Sequence edits in a minibinder against a putative glutathione S-transferase

The target is a putative glutathione S-transferase from Dikarya.

Target sequence: MSLTIHHLHQSSSERVIWLCEELSLPYTLKTYDRVPLLAPEEYKALHPAATSPIIQDITDNGEEITLAESGACIEYISHRHASGRLFLPPTHRCYPDFLFWWHWVNGTFQPTLGRAMMARMAGLGEENLMVRLGAERMRRALAMLDERLRAEEWLAGEEFSVADVMLVFSLTTMRYFFAYGLGEFEGILGYLGRVGSREAYRRAMERADPGMELVLGADAPLGKSLM

Starting binder sequence: MKTIVFDKVAVMSKLPIEEAEMLANYRLRKLIEMGFDKNEANFLYLRIIEVALEGRPRAFETKNGDVVVIEPKEGNRVILTLMTREEYERLR

Here is the predicted structure of the unmutated complex.
């Protein structure tokens, strides 16, 4: 196994670094700065999707595999190199909950935040019906997540899983780009405190973006908004 | 009190992508020269774009207790001012 993680500064590829630290897997890290907000051309050339994350693996027979998509990268690494660790198997009591949350993060939560971010960057305000509908969907998503994390230690239940590895970027580093607050969500805030206490998470974040302030609290970066 | 004036922020969406990237690069360097690290500069620059598009000011408290104020101005300009908390309170 010769795994390389191509990490774009402040991006979803932190998920893959964190996964490897949790699994105690060796990897080569190549880091790319944004130019200035977007990926540099050399990063975009690694895969036709031109998105983050991107990994490369060299198999025992010398074949090079290049893979994109957070979920695909996480599944590939866990199953090919860690015997499926951090996935809850179909026989696990919490498997249905794990299945829902694992797919919900990538299929519903991240896209909901993305739509809200794009509307804000397009300058659309509350007078727009689609902005109000998107805001309500975001509020409902955060409220549902908050209730879950008040009731359970980790997203899929009692055990830390890849569902947590997928989720945390959207609640933390993404807030450098889409500034939103978590002040009313005590379940989410307690959860982020638990995430911040994991040694593998702290190692991963320091390796990914050395010196970056971790966004584990109620406020987006640069502290509380004064307006 | 330190100030940066950003011209033509709202018209960036009409530029060829390469020109928009070069302009963003230049503006991010100005923020770094003011004393912000790359992460802070990226965050603030996105807020500058939001202020230009929405026409509403923003203010943030830095970790050392200073205040960053971002204001829309006439002529497609946005002004970013770094000031002490005392200075901010006098201007409220």
């Amino acid at each position: 196994m010769s795994l390389t993680i191509h990490h774009l500064h402040q991006s979803s590829s932190e998920r893959v670094i964190w996964l490897c630290e949790e699994l105690s897997l060796p990897y080569t890290l190549k880091t790319y700065d944004r130019v200035p907000l977007l990926a540099p051309e050399e990063y975009k050339a690694l895969h036709p999707a031109a998105t983050s994350p991107i990994i490369q693996d060299i198999t025992d027979n010398g074949e090079e595999i290049t893979l994109a998509e957070s979920g695909a990268c996480i599944e590939y690494i866990s199953h090919r190199h860690a015997s499926g660790r951090l996935f809850l198997p179909p026989t696990h009591r919490c498997y249905p909950d794990f299945l829902f949350w694992w797919h919900w993060v990538n299929g519903t939560f991240q896209p909901t935040l993305g739509r809200a971010m794009m509307a804000r960057m397009a300058g659309l305000g509350e007078e727009n019906l689609m902005v109000r509908l998107g805001a309500e969907r975001m509020r409902r998503a955060l409220a549902m997540l908050d209730e879950r994390l008040r009731a359970e230690e980790w997203l899929a239940g009692e055990e830390f899983s890849v569902a947590d590895v997928m989720l945390v970027f959207s609640l933390t580093t993404m807030r450098y780009f889409f500034a939103y607050g978590l002040g009313e969500f005590e379940g989410i805030l307690g959860y982020l405190g638990r995430v911040g206490s994991r040694e593998a998470y702290r190692r991963a974040m320091e390796r990914a973006d050395p010196g970056m302030e971790l966004v584990l609290g109620a406020d987006a970066p640069l502290g509380k908004s004064l307006m | 009190m330190k100030t940066i004036v950003f011209d033509k922020v709202a018209v960036m969406s009409k530029l060829p992508i390469e020109e928009a990237e070069m302009l963003a690069n230049y503006r991010l360097r100005k923020l770094i020269e003011m004393g912000f690290d790359k992460n802070e500069a990226n965050f603030l620059y996105l807020r500058i774009i939001e202020v230009a598009l929405e026409g509403r000011p923003r203010a943030f408290e830095t970790k050392n207790g200073d205040v960053v104020v971002i204001e829309p101005k006439e002529g497609n300009r946005v002004i970013l001012t770094l000031m002490t908390r005392e200075e901010y309170e006098r201007l409220r």

All structures and outcomes described here are computed predictions, and none has been checked by experiment.

(1) The first design carries D7E/I79T. Binder Asp7 lies in a loop and Ile79 in strand 4, and neither is in stable contact with the target. Predicted binding is essentially unchanged, so the starting sequence remains the running best. Glu7 and Thr79 make no lasting contact either, which probably explains why the edits matter so little.

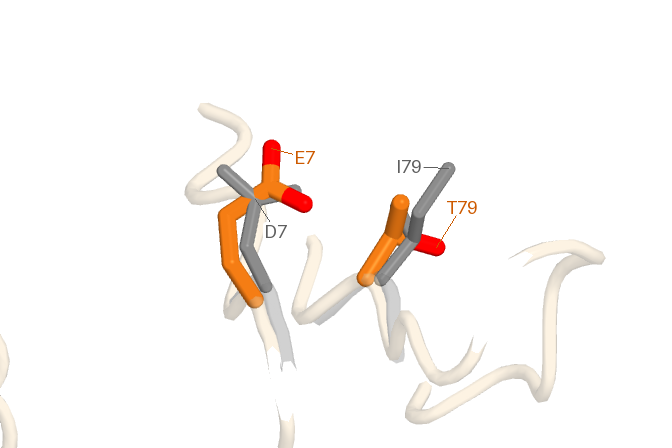
D7E/I79T, with old side chains in gray and new ones in orange; target residues, blue in the close-ups, are too distant to be drawn here. Dashes in these pictures mark polar contacts in a single prediction; only those that persist from model to model count as bonds in the text.

(2) E21K/F60E changes binder Glu21 in helix 1, which grazes target Val35, Pro36, Leu38 and Lys44, and binder Phe60 in strand 2, which rests against target Ser225. Predicted affinity is far lower, and both edits are dropped. The complex can no longer be modelled reliably, so the new contacts are unknown. Replacing an aromatic ring with a carboxylate at the interface may be costly, but that effect cannot be separated from the charge reversal at position 21.

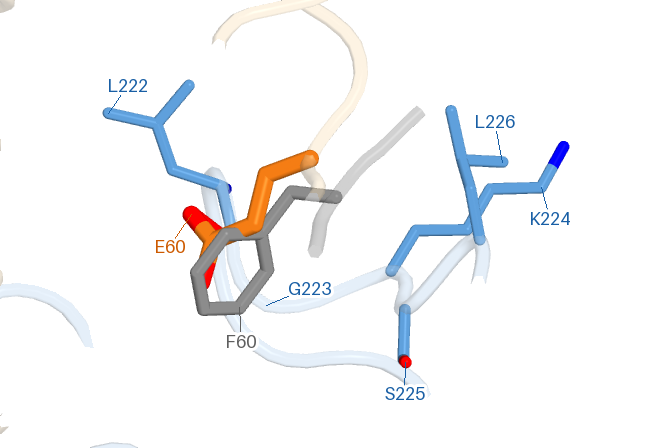
F60E, with target residues Leu222 to Leu226.

(3) L44V shortens a side chain in binder helix 2 that touches target Leu222. Predicted binding is improved, and this design becomes the running best. Val44 still meets Leu222, while binder Asn42 gains a hydrogen bond to the backbone of target Pro36 and binder Phe43 gains contact with target Gln10 and Phe177. Binder Asn25 loses target Pro36, and binder Asn39 loses target His9 and Met212. The smaller side chain may let the helix settle differently, with the benefit arising through its neighbours.

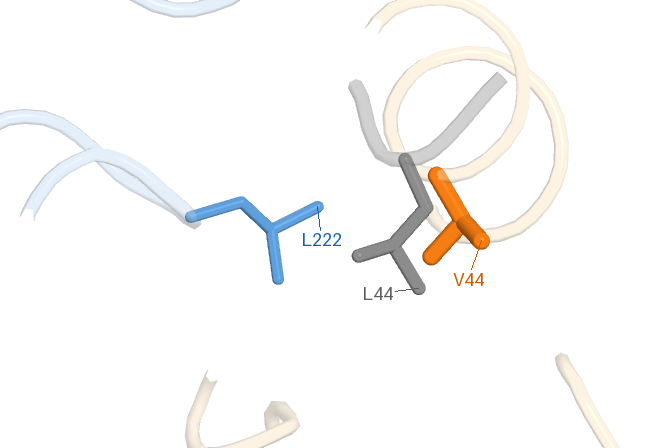
L44V, with target Leu222.

(4) A24Y/V69Y introduces two tyrosines. Binder Ala24 in helix 1 sits against target Pro36, and binder Val69 in strand 3 only just reaches target Met227. Predicted binding is greatly reduced, and the pair is discarded. Tyr24 contacts target Pro36 and Leu37 and Tyr69 contacts Met227, but binder Tyr45 loses Leu37. One or both rings may be too bulky for the space available, despite the contacts they add.

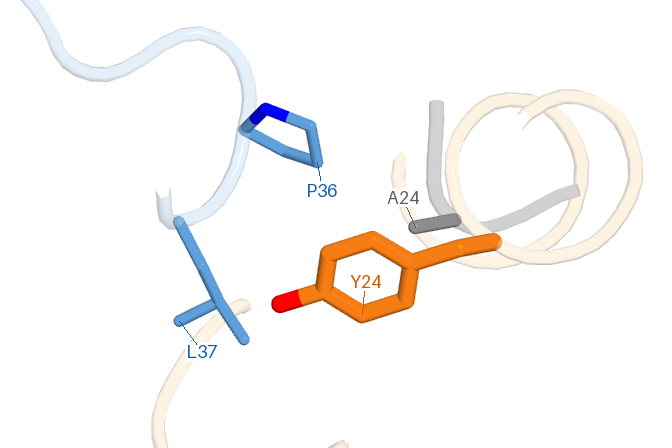
A24Y, with target Pro36 and Leu37.

(5) F60Y adds a hydroxyl to binder Phe60, which in the running best lies along the target loop from Leu222 to Ser225. Predicted affinity is about the same, and Phe60 stays. Tyr60 covers the same residues, suggesting that the shared ring is what this loop needs. Elsewhere, binder Arg47 gains a hydrogen bond to the backbone of target Pro221, and binder Ile49 loses target Met121.

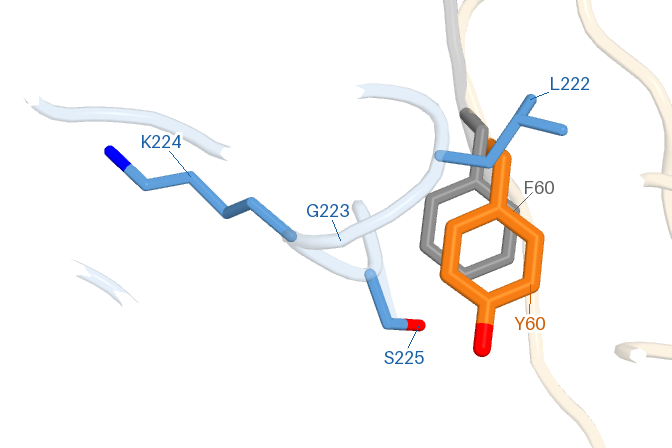
F60Y, with target Leu222, Gly223, Lys224 and Ser225.

(6) V67P places proline in binder strand 3, where Val67 contacts target Leu226. The result is a large fall in predicted affinity, and valine is retained. Pro67 still touches Leu226, and binder Glu61 and Tyr88 form new interactions with it, but binder Val44, Glu50 and Arg58 lose target Leu222, Arg120 and Ser225, respectively. Proline lacks a backbone amide hydrogen, so it probably distorts the sheet and shifts the wider interface.

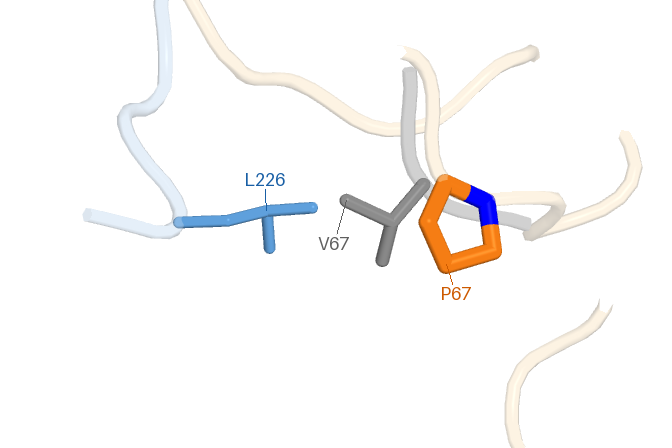
V67P, with target Leu226.

(7) E40D removes one methylene from binder Glu40, a helix 2 residue in marginal contact with target Leu222. Predicted binding is reduced, and the edit is not kept. Asp40 instead brushes target Tyr176. Binder Asn39 rearranges its hydrogen bonds, and binder Val44 and Phe60 lose target Leu222 and Gly223, respectively. Since the charge is conserved, a looser fit against that target loop is the likelier cause.

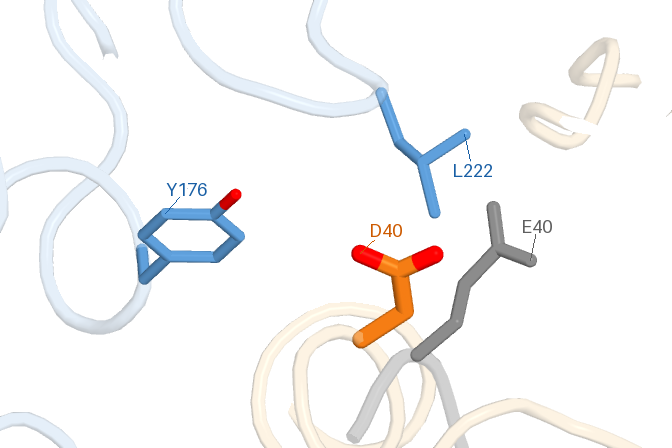
E40D, with target Tyr176 and Leu222.

(8) F43K replaces the ring of binder Phe43, which projects from helix 2 toward target Gln10, Tyr176 and Phe177. Predicted affinity is much lower, and the running best stands. No reliable bound arrangement emerges for this design. Lysine presumably forfeits the aromatic packing and brings a charge into a largely nonpolar site.

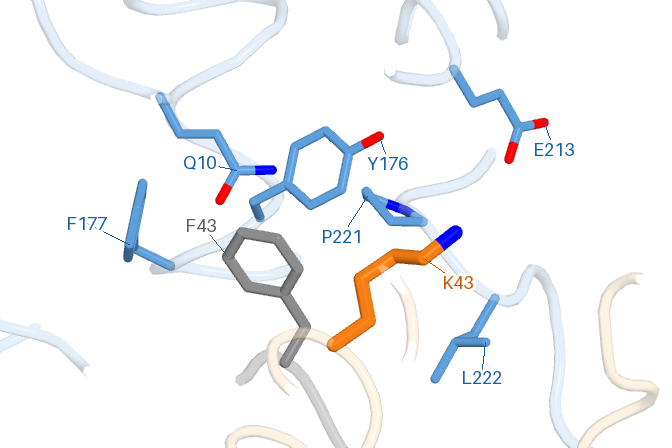
F43K, with target residues including Gln10, Tyr176, Phe177 and Leu222.

(9) E50K reverses the charge of binder Glu50, which lies in helix 2 against target Arg120. This design has lower predicted affinity and is set aside. Lys50 finds no stable partner, and binder Val44, Ile49 and Phe60 lose target Leu222, Met121 and Gly223, respectively. Repulsion between the lysine and Arg120 is a plausible explanation.

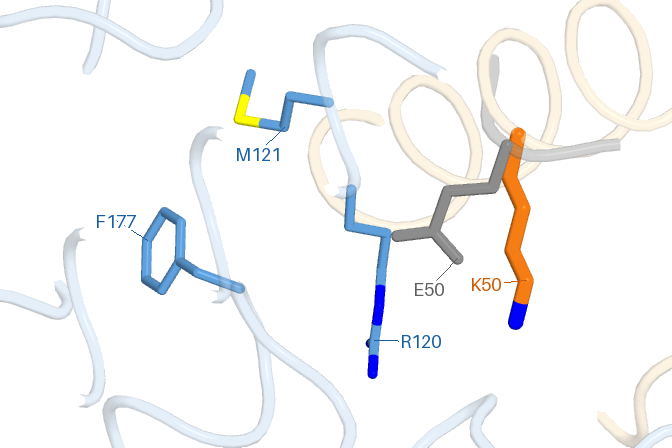
E50K, with target Arg120, Met121 and Phe177.

(10) N39I makes a nonpolar residue of binder Asn39, which hydrogen-bonds to target Gln10 from the start of helix 2. Predicted binding is improved, and N39I joins L44V in the running best. Ile39 trades the hydrogen bond for contact with target Met212. Binder Tyr45 and Leu46 gain target Pro36 and Met121, and binder Arg47 bonds to the backbone of target Pro221, although binder Ile49 and Glu50 lose contacts. Hydrophobic packing here appears to be worth more than a polar interaction that must compete with water.

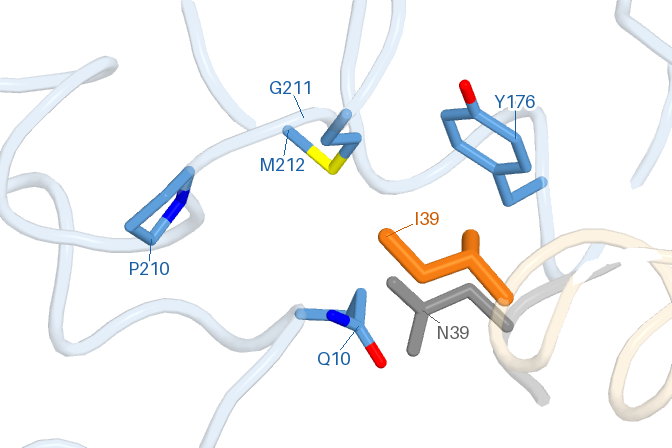
N39I, with target residues including Gln10, Tyr176 and Met212.

(11) R47V alters binder Arg47 in helix 2, which hydrogen-bonds to the target backbone at Tyr176, Pro221 and Leu222 and also leans on Leu222. Predicted binding is sharply reduced, so arginine stays. Val47 keeps the nonpolar contact with Leu222 but cannot make those bonds, and binder Asn42 detaches from target Pro36. The loss likely reflects the removal of a polar bridge between two target segments.

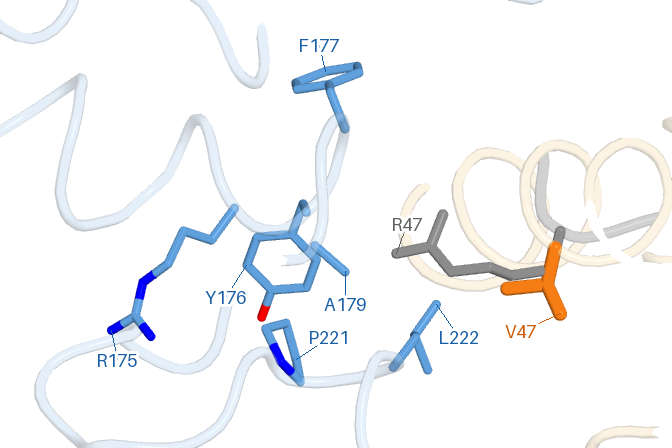
R47V, with target residues including Tyr176, Pro221 and Leu222.

(12) R47Q replaces the same backbone-bonded arginine with a shorter, neutral hydrogen-bond donor. Predicted affinity is again far lower, and the edit is dropped. Gln47 only skims target Ala179, binder Phe43 shifts from target Gln10 toward Pro221 and Leu222, and binder Asn42 again loses target Pro36. Taken with R47V, this suggests that polarity alone is insufficient and that the site favors the reach and guanidinium group of arginine.

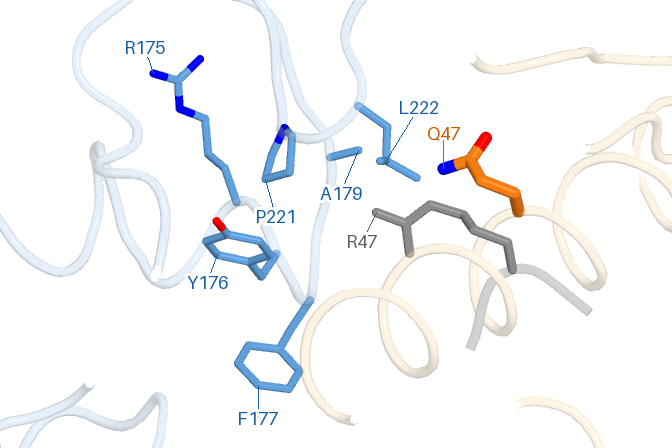
R47Q, with target residues including Tyr176, Ala179 and Pro221.

(13) N42A truncates binder Asn42 in helix 2, which touches target Pro36 and hydrogen-bonds to its backbone. Predicted binding is effectively unchanged, and the running best keeps Asn42. Ala42 makes only glancing contact with target Pro36 and Leu37. The hydrogen bond therefore seems to contribute little, perhaps because water replaces it readily.

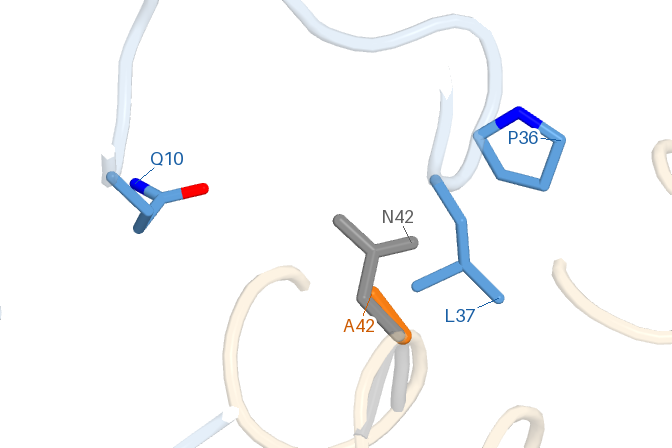
N42A, with target Gln10, Pro36 and Leu37.

(14) F43Y/Y45R edits two aromatic residues of binder helix 2. Phe43 contacts target Gln10, Tyr176 and Phe177, and binder Tyr45 contacts target Pro36 and Leu37. Predicted binding is greatly improved, and both edits enter the running best. Tyr43 lies against target Tyr176, Ala179, Pro221 and Leu222 and hydrogen-bonds to the Pro221 backbone, while Arg45 retains Pro36. Binder Met12 and Ala24 gain target Leu37 and binder Asn25 regains Pro36, whereas binder Asn42 and Val44 lose contacts. Anchoring of the ring by its new hydroxyl is an attractive explanation, but neither edit is tested alone, so the credit cannot be assigned.

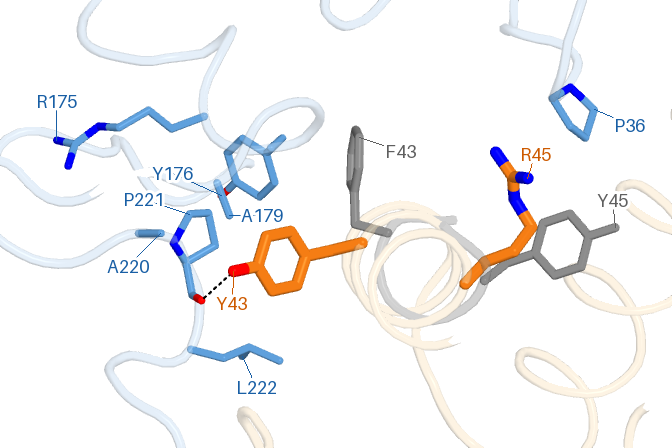
F43Y/Y45R, with target residues including Pro36, Tyr176, Ala179, Pro221 and Leu222.

(15) E50W puts an indole in place of binder Glu50, which now forms a salt bridge with target Arg120. A large reduction in predicted binding follows, and glutamate is retained. Trp50 spreads over target Arg120, Met121 and Ala179, but the salt bridge is gone, binder Ile39 loses target Gln10 and Tyr176, and binder Glu40 loses target Leu222. Together with E50K, this points to a preference for negative charge that extra contact surface does not replace.

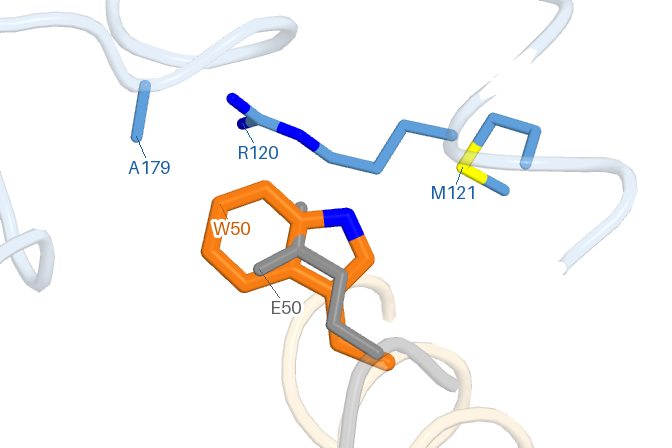
E50W, with target Arg120, Met121 and Ala179.

(16) P57R/R85H changes binder Pro57, a loop residue resting on target Met227, and binder Arg85 in helix 3, which lightly touches target Leu226. Predicted affinity is much lower, and neither edit is carried forward. Neither new side chain holds a target contact, and helix 2 contacts also shift, with binder Tyr43 losing target Ala179. Loss of the proline's packing and rigidity may be responsible, although a contribution from R85H cannot be excluded.

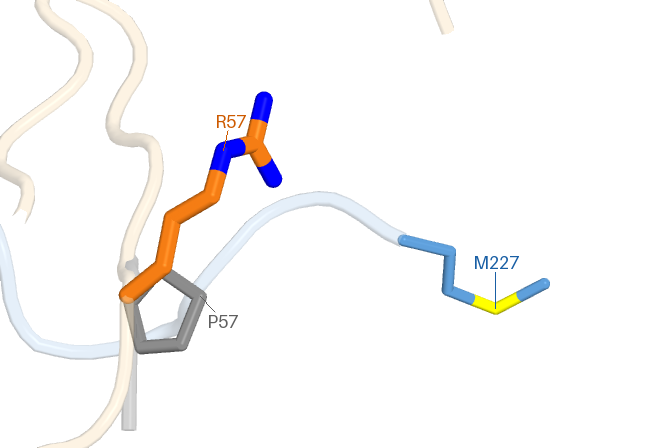
P57R, with target Met227.

(17) R45F/V67L alters binder Arg45, which contacts target Pro36, and binder Val67, which contacts target Leu226. Predicted binding is strongly reduced, leaving the running best as it is. Phe45 moves onto target Leu37, which binder Met12 and Ala24 lose. Leu67 keeps Leu226, while binder Arg58 loses target Ser225. The ring may displace its neighbours, or leucine may suit the strand less well than valine; the contacts do not distinguish these possibilities.

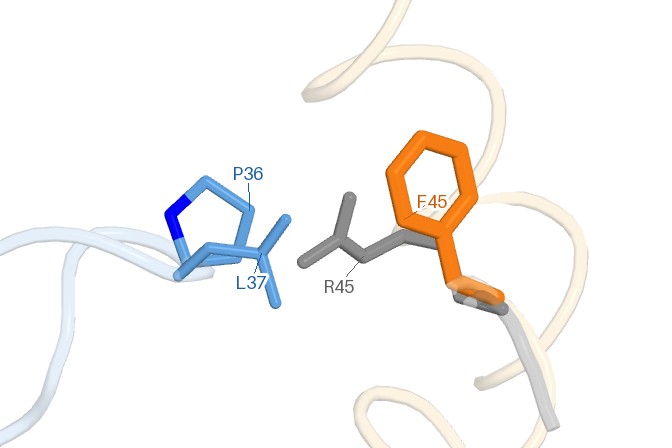
R45F, with target Pro36 and Leu37.

(18) Y43M substitutes a flexible side chain for binder Tyr43, which contacts target Tyr176, Ala179, Pro221 and Leu222 and bonds to the Pro221 backbone. Predicted affinity is far lower, and tyrosine stays. Met43 reaches Tyr176, Pro221 and Leu222 but lacks both the Ala179 contact and the hydrogen bond. Hydrophobicity alone thus seems inadequate here, with the ring, its hydroxyl or both being important.

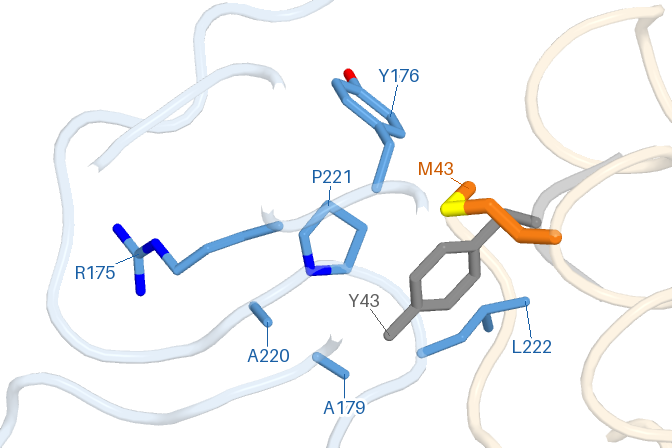
Y43M, with target residues including Tyr176, Ala179, Pro221 and Leu222.

The best design overall is design 14, which carries N39I/F43Y/L44V/Y45R. Its predicted affinity is far higher than that of the starting binder, and its interface is modelled with confidence.

Final binder sequence: MKTIVFDKVAVMSKLPIEEAEMLANYRLRKLIEMGFDKIEANYVRLRIIEVALEGRPRAFETKNGDVVVIEPKEGNRVILTLMTREEYERLR

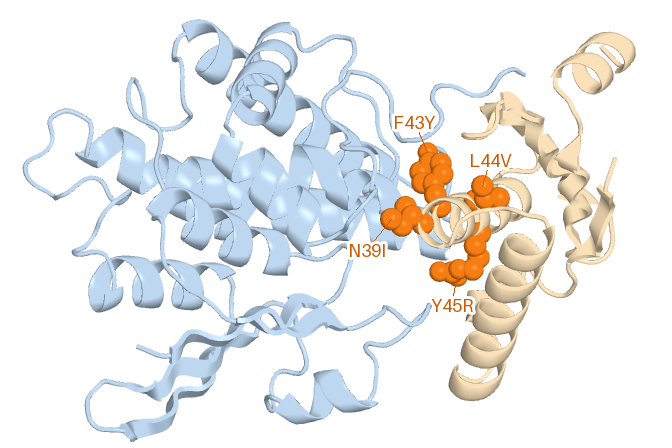
The final complex, with the target in pale blue, the binder in pale orange and the side chains that differ from the start as orange spheres.

For this target, the predictions favor an interface carried by binder helix 2. Position 43 is best served by an aromatic ring, tyrosine in the best design, between target Tyr176 and Pro221; lysine and methionine fare poorly. Position 47 favors arginine, which reaches the target backbone (at Phe177 in the final model) despite the nearby like charge of target Arg120. Position 50 favors glutamate opposite that same Arg120. Isoleucine is preferred to asparagine at 39, beside target Met212, valine to leucine at 44, and glutamate to aspartate at 40. Binder Arg45 is supported only in combination with Tyr43, and position 42 tolerates alanine.

On the flanks, the predictions favor preserving a close fit. Binder Pro57, Phe60 and Val67 line the target loop from Leu222 to Met227, binder Ala59 pairs its backbone with target Leu226, and either phenylalanine or tyrosine serves at 60. Binder helix 1 covers target Pro36 and Leu37. Proline at binder position 67 is disfavored, as are, on the weaker evidence of paired edits, added bulk at 24 and 69 and charge at 57 and 60.